# Nanobody design against a plasmid stabilization system protein

The target is a plasmid stabilization system protein from Bacteria candidate phyla, possibly a single domain of it.

Target sequence: MRESKSVEYSNQFTKQLKKASIKIKKAFLRRRQLFIQNPQHPLLKNHSLVGELAGLSSFNVTGDWRAVFKEEINKITFVALGTHSQLYR

Starting nanobody, numbered sequentially along the chain: QVQLQESGGGLVQAGGSLRLSCAASAAIFRRFFMGWYRQAPGKERAAAAAALGGTQVFAADSVKGRFTISRDNAKNTVYLQMNSLKPEDTAVYYCAAGSLERGSREYWGQGTQVTVSS

The predicted pose of the binder on its target:
Amino acid sequence: MRESKSVEYSNQFTKQLKKASIKIKKAFLRRRQLFIQNPQHPLLKNHSLVGELAGLSSFNVTGDWRAVFKEEINKITFVALGTHSQLYR
Amino acid sequence: QVQLQESGGGLVQAGGSLRLSCAASAAIFRRFFMGWYRQAPGKERAAAAAALGGTQVFAADSVKGRFTISRDNAKNTVYLQMNSLKPEDTAVYYCAAGSLERGSREYWGQGTQVTVSS
């Protein structure tokens, strides 16, 4: 099931990542790599968002931090990064 | 009890604008991912734009730069501003709410028709 998919980042995601601490930046990169290798790895808790909202899914970065992404056949686009409370604000 | 209620649909000329509104109960509004979906004739329902909190996190390629989702927390209302409308934007537009957490309920409005004539 390994697929060659391009990875893209929305402008919003890029801004959120730039504002995040070094710890969060490193954690995201490690979890993104883990996701590419094994999207169902238990640490990720990867799941589709309820209601199949635009094909959106999330995985855990560290602690209460989540990365939200859209997955298409040949492309993954990261669209939001933040703590649970930041993402619902 | 009504959870999501759309308004603002109608008939508009190509190139025109419309603003759709979705009023949500307070219990849904602050805890849910909000989005606008559309279903064109003969097509499956597809996401048009979505916001998490007060920030747009998604817009379909076909509407990028033309549609903007926004929200007014004081009114528990999400808007879809639709500019530069094209006949292919003709669809029933639905407001929907969903959670970032597994197992949560989802909520849908009844839909509002948008028709774009040339």

All structures and binding effects here come from computation, not experiment.

Step 1. F32S, F33Y and A50V together are predicted to improve binding greatly, and the variant becomes the working design. In CDR1, Phe33 lies against target Leu49, Leu53 and Leu56. Tyr33 keeps Leu49, reaches target Val50 and Tyr88, and hydrogen-bonds to the Val50 backbone. In CDR2, the binder's own Val50 takes over the Leu56 contact, where alanine had no steady partner. Position 32 only grazes target Tyr88 before and after. Better coverage of this hydrophobic patch may explain the gain, but no one mutation can be credited.

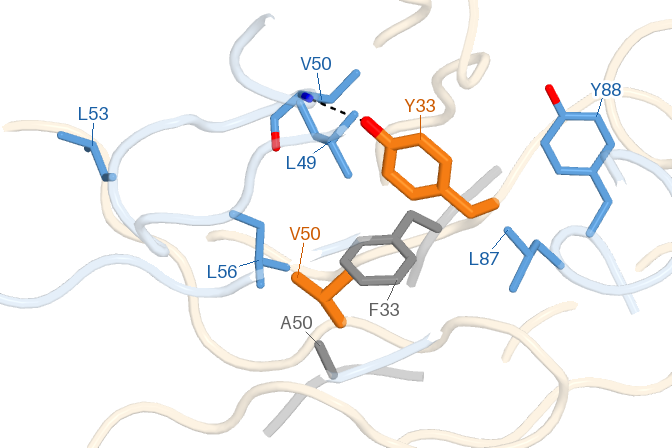
F33Y and A50V near target Leu49, Val50, Leu56 and Tyr88, with old side chains gray, new ones orange and target residues blue. Here and below, any dashes link polar atoms that lie close in one sampled model; the discussion ignores those that don't recur across predictions.

Step 2. The calculation strongly disfavors Y33I, V57M and S99V, and finds no reliable binding pose. Isoleucine lacks the ring and hydroxyl of Tyr33, and valine cannot make the side-chain hydrogen bond from CDR3 Ser99 to target Tyr88. Methionine lengthens the CDR2 residue resting on target Val79. Any of these could be responsible, and the working design stands.

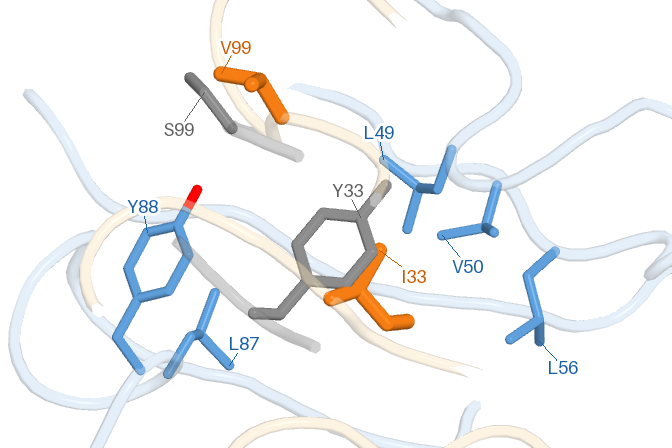
Y33I and S99V with target Leu49, Val50 and Tyr88.

Step 3. L100W alone is predicted to impair binding severely, leaving the pose uncertain, and is dropped. CDR3 Leu100 nestles among target Leu49, Arg66, His84, Leu87 and Tyr88, while its backbone hydrogen-bonds to His47 and Tyr88. A large, rigid indole probably does not fit so enclosed a site.

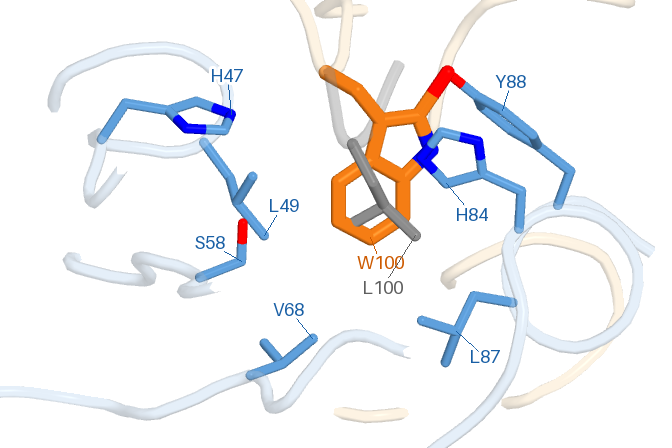
L100W among target His47, Leu49, His84, Leu87 and Tyr88.

Step 4. S32W, Y33M and G53Y are heavily disfavored by the calculation and are not kept. No dependable model of the complex emerges. Methionine removes the Tyr33 hydroxyl, and the other mutations put aromatic rings in place of small residues. CDR2 Gly53 forms a backbone-to-backbone hydrogen bond with target Leu87, an approach that may leave little room for a ring.

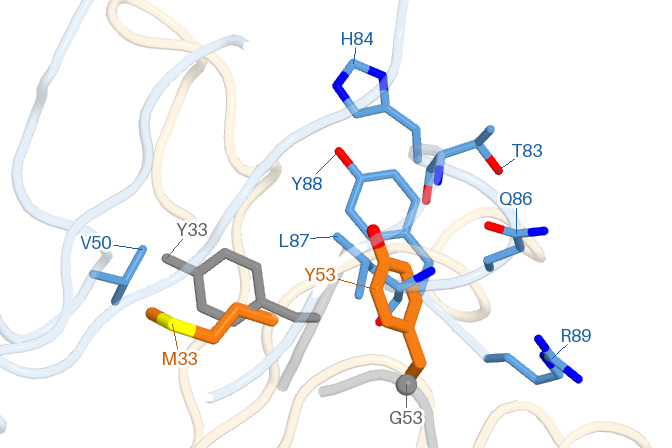
G53Y and Y33M laid onto the earlier design's pose, near target Val50, Gln86, Leu87 and Tyr88.

Step 5. With R31L, Y33V and V50A, the calculation predicts much weaker binding and cannot place the nanobody with confidence. The mutations shrink both Tyr33 and binder Val50, which cover the patch around target Leu49 and Leu56, and swap out CDR1 Arg31 at the edge of the interface. Lost packing is a plausible cause, though not an isolated one. The working design is unchanged.

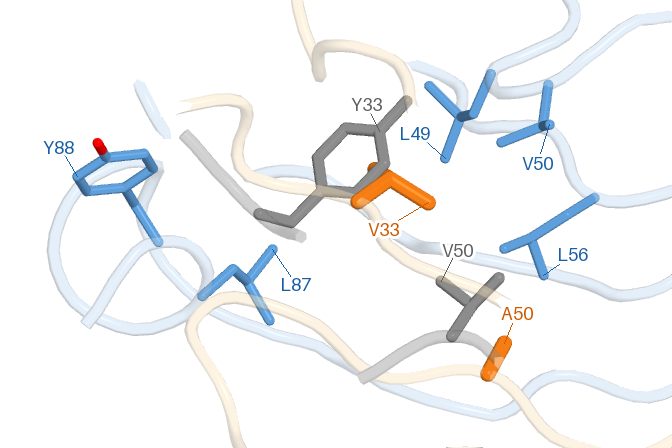
Y33V and V50A facing target Leu49, Val50, Leu56 and Tyr88.

Step 6. R31M by itself is predicted to impair binding sharply, with no trustworthy pose, and is set aside. Arg31 only brushes target Tyr88, so its contacts do not explain the result. The loss of this arginine could also have contributed in step 5.

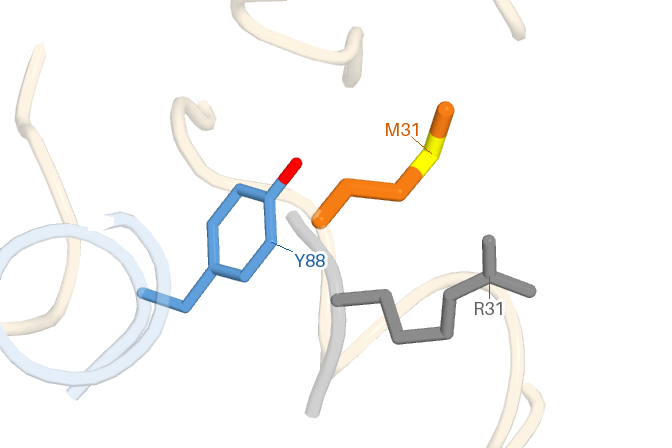
R31M beside target Tyr88.

Step 7. The calculation favors L52I with E106R, and both pass into the working design. CDR2 Ile52 keeps leucine's contacts with target Val68 and Leu87 and adds a backbone hydrogen bond to Gln12. In CDR3, Glu106 simply rests against target Val50, whereas Arg106 hydrogen-bonds to that residue's backbone and lies along Gly51. Arginine is a long hydrogen-bond donor, well suited to exposed carbonyls in a loop. Binder Arg102 also gains a bond to the backbone of target Asn46, while Tyr33 and Tyr37 lose their hold on target Val50. The new bonds appear to outweigh those losses, though each mutation's share is unknown.

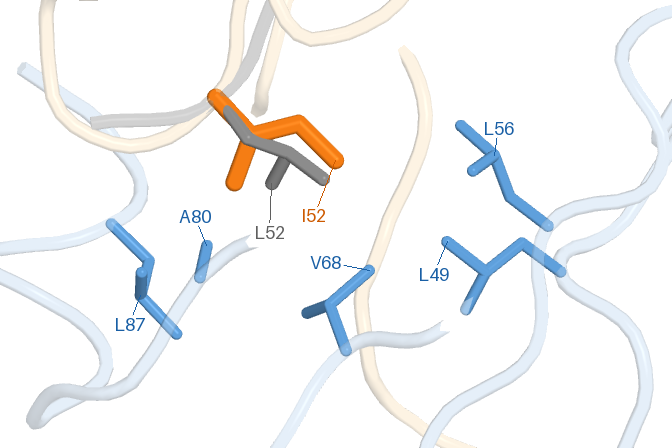
L52I next to target Val68, Ala80 and Leu87.

Step 8. V50T, G53I and V57I, all in CDR2, are strongly disfavored by the calculation, which settles on no credible pose. Threonine brings a hydroxyl to the hydrophobic contact with target Leu56, and Ile57 adds bulk against target Val79. Ile53 puts a branched side chain where the backbone pairs with target Leu87. The effects cannot be separated, and none of the mutations is retained.

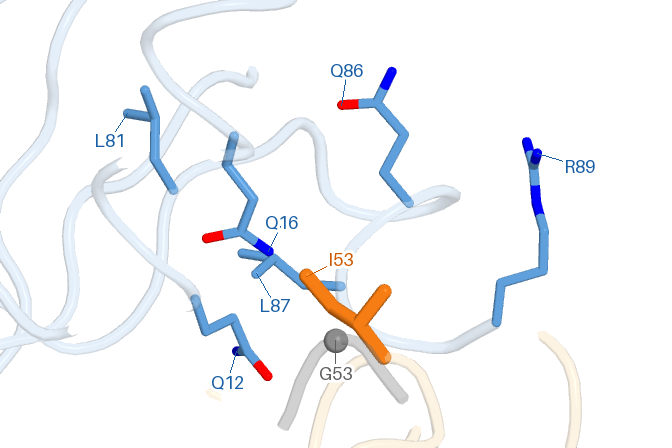
G53I near target Gln12, Gln16, Gln86 and Leu87.

Step 9. Combining G53Y, T55L and V57F is predicted to impair binding greatly, so the working design stays. The binding geometry is left in doubt. All three mutations enlarge CDR2 residues that already meet the target, at Leu87, Gln12 and Val79 respectively, so crowding is a reasonable guess. Leucine also lacks the hydroxyl with which Thr55 hydrogen-bonds to target Gln12.

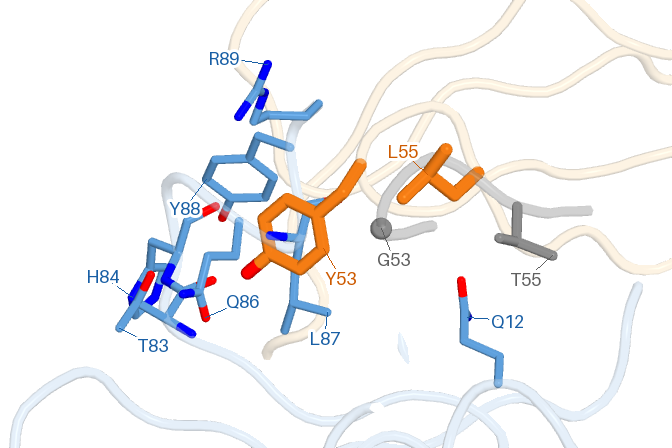
G53Y and T55L laid onto the earlier design's pose, near target Gln12, Leu87 and Arg89.

Step 10. Y33V, T55N and R106I fare far worse in the calculation and are discarded. Val33 still touches target Tyr88 but no longer reaches Leu49. Asn55 stays against target Gln12 without threonine's hydrogen bond. Ile106 meets target Val50 and Gly51 but loses arginine's bond to the backbone there. Binder Ile52 picks up target Ala80, which apparently does not make up for these losses.

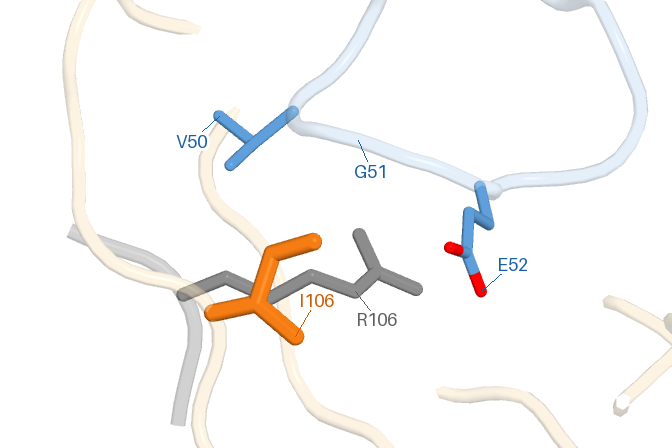
R106I along target Val50, Gly51 and Glu52.

Step 11. T55G is predicted to improve binding and is carried forward. Thr55 both leans on target Gln12 and hydrogen-bonds to it, while Gly55 bonds to the same residue through its backbone. The threonine side chain is therefore dispensable. Glycine may let this CDR2 turn adopt a more comfortable shape while keeping a link to the target.

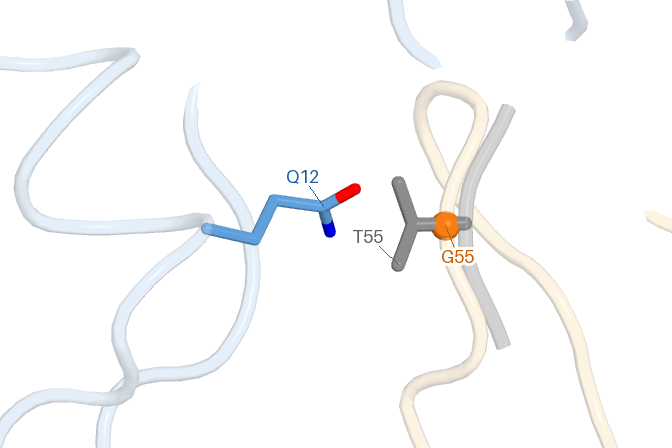
T55G beside target Gln12.

Step 12. The pair S32T and G98P is heavily disfavored by the calculation, gives no convincing pose, and is not adopted. Ser32 and CDR3 Gly98 each make only glancing contact with target Tyr88, so direct contacts explain little. Proline restricts the backbone far more than glycine does and might reshape CDR3, but the threonine cannot be ruled out.

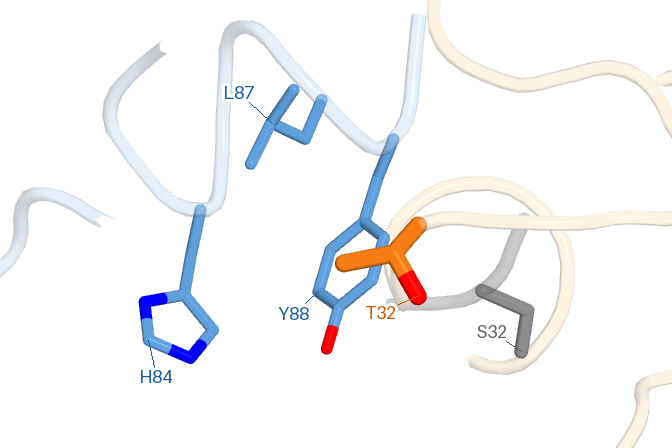
S32T laid onto the earlier design's pose, near target His84, Leu87 and Tyr88.

Step 13. On its own, S32Y is predicted to impair binding, and serine stays. Despite its size, Tyr32 only skims target Tyr88, just as Ser32 does. Neighboring Tyr33 meanwhile loses the contact it has with target Glu52 in the working design. The ring seems to disturb its neighbor without earning a useful contact.

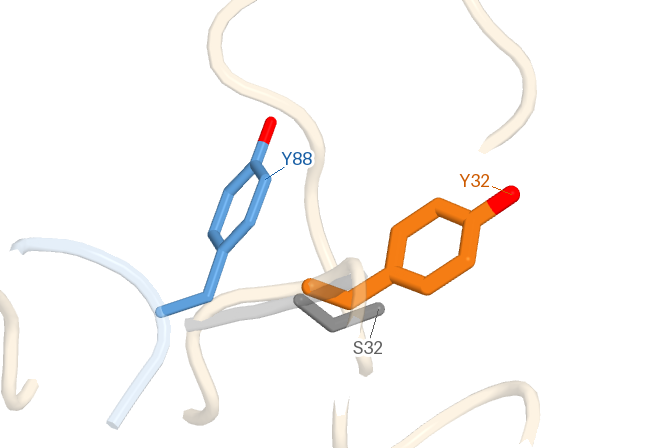
S32Y beside target Tyr88.

Step 14. The calculation strongly disfavors V50N with L100Y and cannot fix a pose, so neither is kept. Binder Val50 now only lightly touches target Glu52, Ala54 and Leu56, and asparagine makes the position polar. Tyrosine puts a ring in the site that Leu100 fills between target Leu49, His84, Leu87 and Tyr88. This agrees with the size limit inferred in step 3, although Asn50 may contribute.

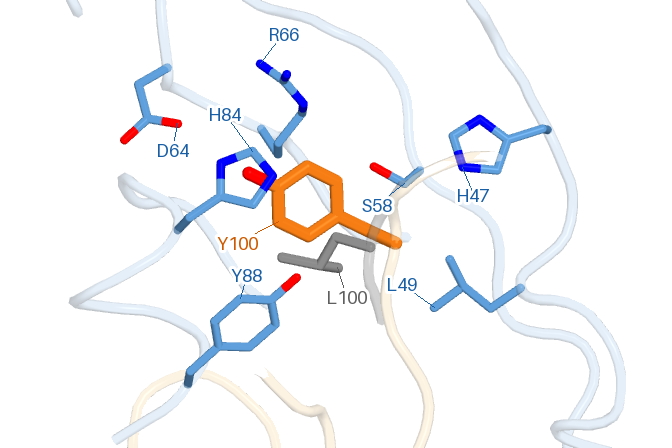
L100Y laid onto the earlier design's pose, among target His47, Leu49, His84 and Tyr88.

Step 15. G53Q is predicted to impair binding markedly and is left behind. Gly53 hydrogen-bonds through its backbone to target Gln16 and Leu87. Gln53 keeps the Leu87 bond, bonds to Gln16 through its side chain, and adds packing with Gln86 and Leu87. These richer contacts do not account for the loss. Since every variant replacing Gly53 does poorly, the turn may need a backbone conformation that only glycine adopts easily.

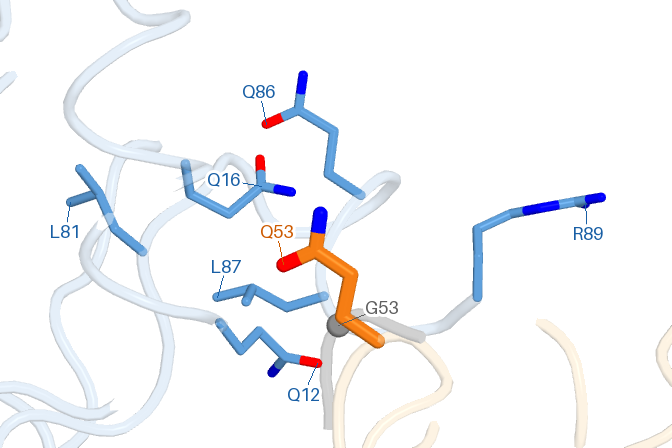
G53Q near target Gln16, Gln86 and Leu87.

Step 16. S32T, S99V and E101L are strongly disfavored by the calculation, and the working design holds. CDR3 Glu101 forms a salt bridge with target Arg66 and a hydrogen bond with His84, whereas Leu101 merely grazes His47. Val99 gives up serine's bond to target Tyr88, and Thr32 remains peripheral. Binder Tyr33 also loses target Glu52, and Arg106 loses Gly51. Removing polar groups that have partners on the target probably accounts for much of the decline.

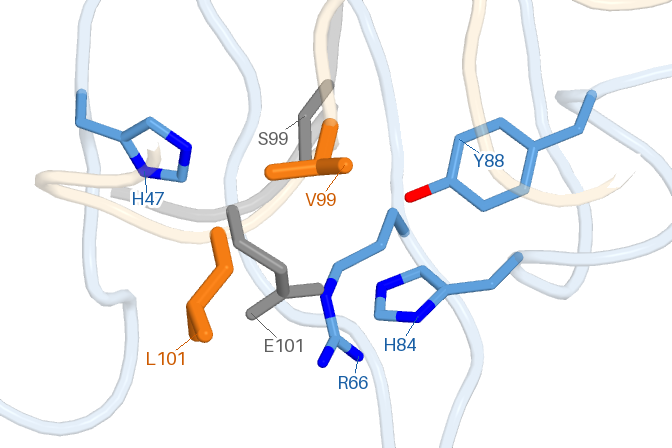
E101L and S99V with target His47, Arg66, His84 and Tyr88.

Step 17. G54Y, G55A and R106W are predicted to impair binding substantially and are not taken up. Tyr54 trades glycine's backbone pairing with target Arg89 for contact and a backbone bond with Gln12, which Ala55 also engages. Trp106 rests on target Val50 but loses arginine's bonds to the Val50 and Gly51 backbone. Binder Tyr33 and Tyr37 lose target Glu52, and Asn73 loses Arg89. Tyr33 regains its bond to target Val50 and binder Val50 settles back on Leu56, apparently without compensating.

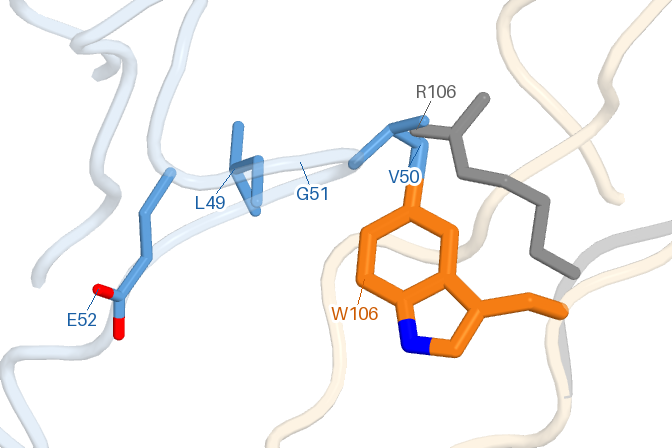
R106W along target Leu49, Val50, Gly51 and Glu52.

The best design overall is the one from step 11, carrying F32S, F33Y, A50V, L52I, T55G and E106R. It is predicted to bind far better than the starting nanobody, and its interface is modelled with confidence.

Final sequence: QVQLQESGGGLVQAGGSLRLSCAASAAIFRRSYMGWYRQAPGKERAAAAVAIGGGQVFAADSVKGRFTISRDNAKNTVYLQMNSLKPEDTAVYYCAAGSLERGSRRYWGQGTQVTVSS

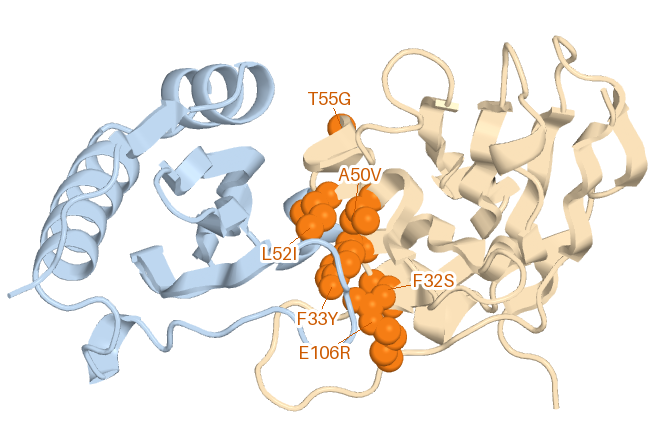
The final complex, with the target pale blue, the binder pale orange and side chains that differ from the start as orange spheres.

Against this target, the predictions favor hydrophobic side chains of the right size at the center of the interface. Binder Leu100 fits among target Leu49, His84, Leu87 and Tyr88, Tyr33 covers Leu49 and Glu52, and Ile52 meets Val68 and Leu87. Val57 adds contact with target Val79. The framework's Tyr37 and Ala47, along with Phe58, line target Glu52 to Ala54, though these three were never varied.

The calculation also favors glycine at binder positions 53 and 55, and the best design keeps it at 54. This turn bonds through its backbone to target Gln12, Gln16, Leu87 and Arg89. CDR3 supplies the polar partners: Ser99 for target Tyr88, Glu101 for Arg66 and His84, and Arg102 and Arg106 for the backbone at Asn46, Val50 and Gly51.

The clearest mutations to avoid, each disfavored alone, are tryptophan at 100, glutamine at 53, tyrosine at 32 and methionine at 31. Evidence from combined mutations also argues against aliphatic replacements for Tyr33, added bulk in CDR2, and hydrophobic residues at 99, 101 or 106.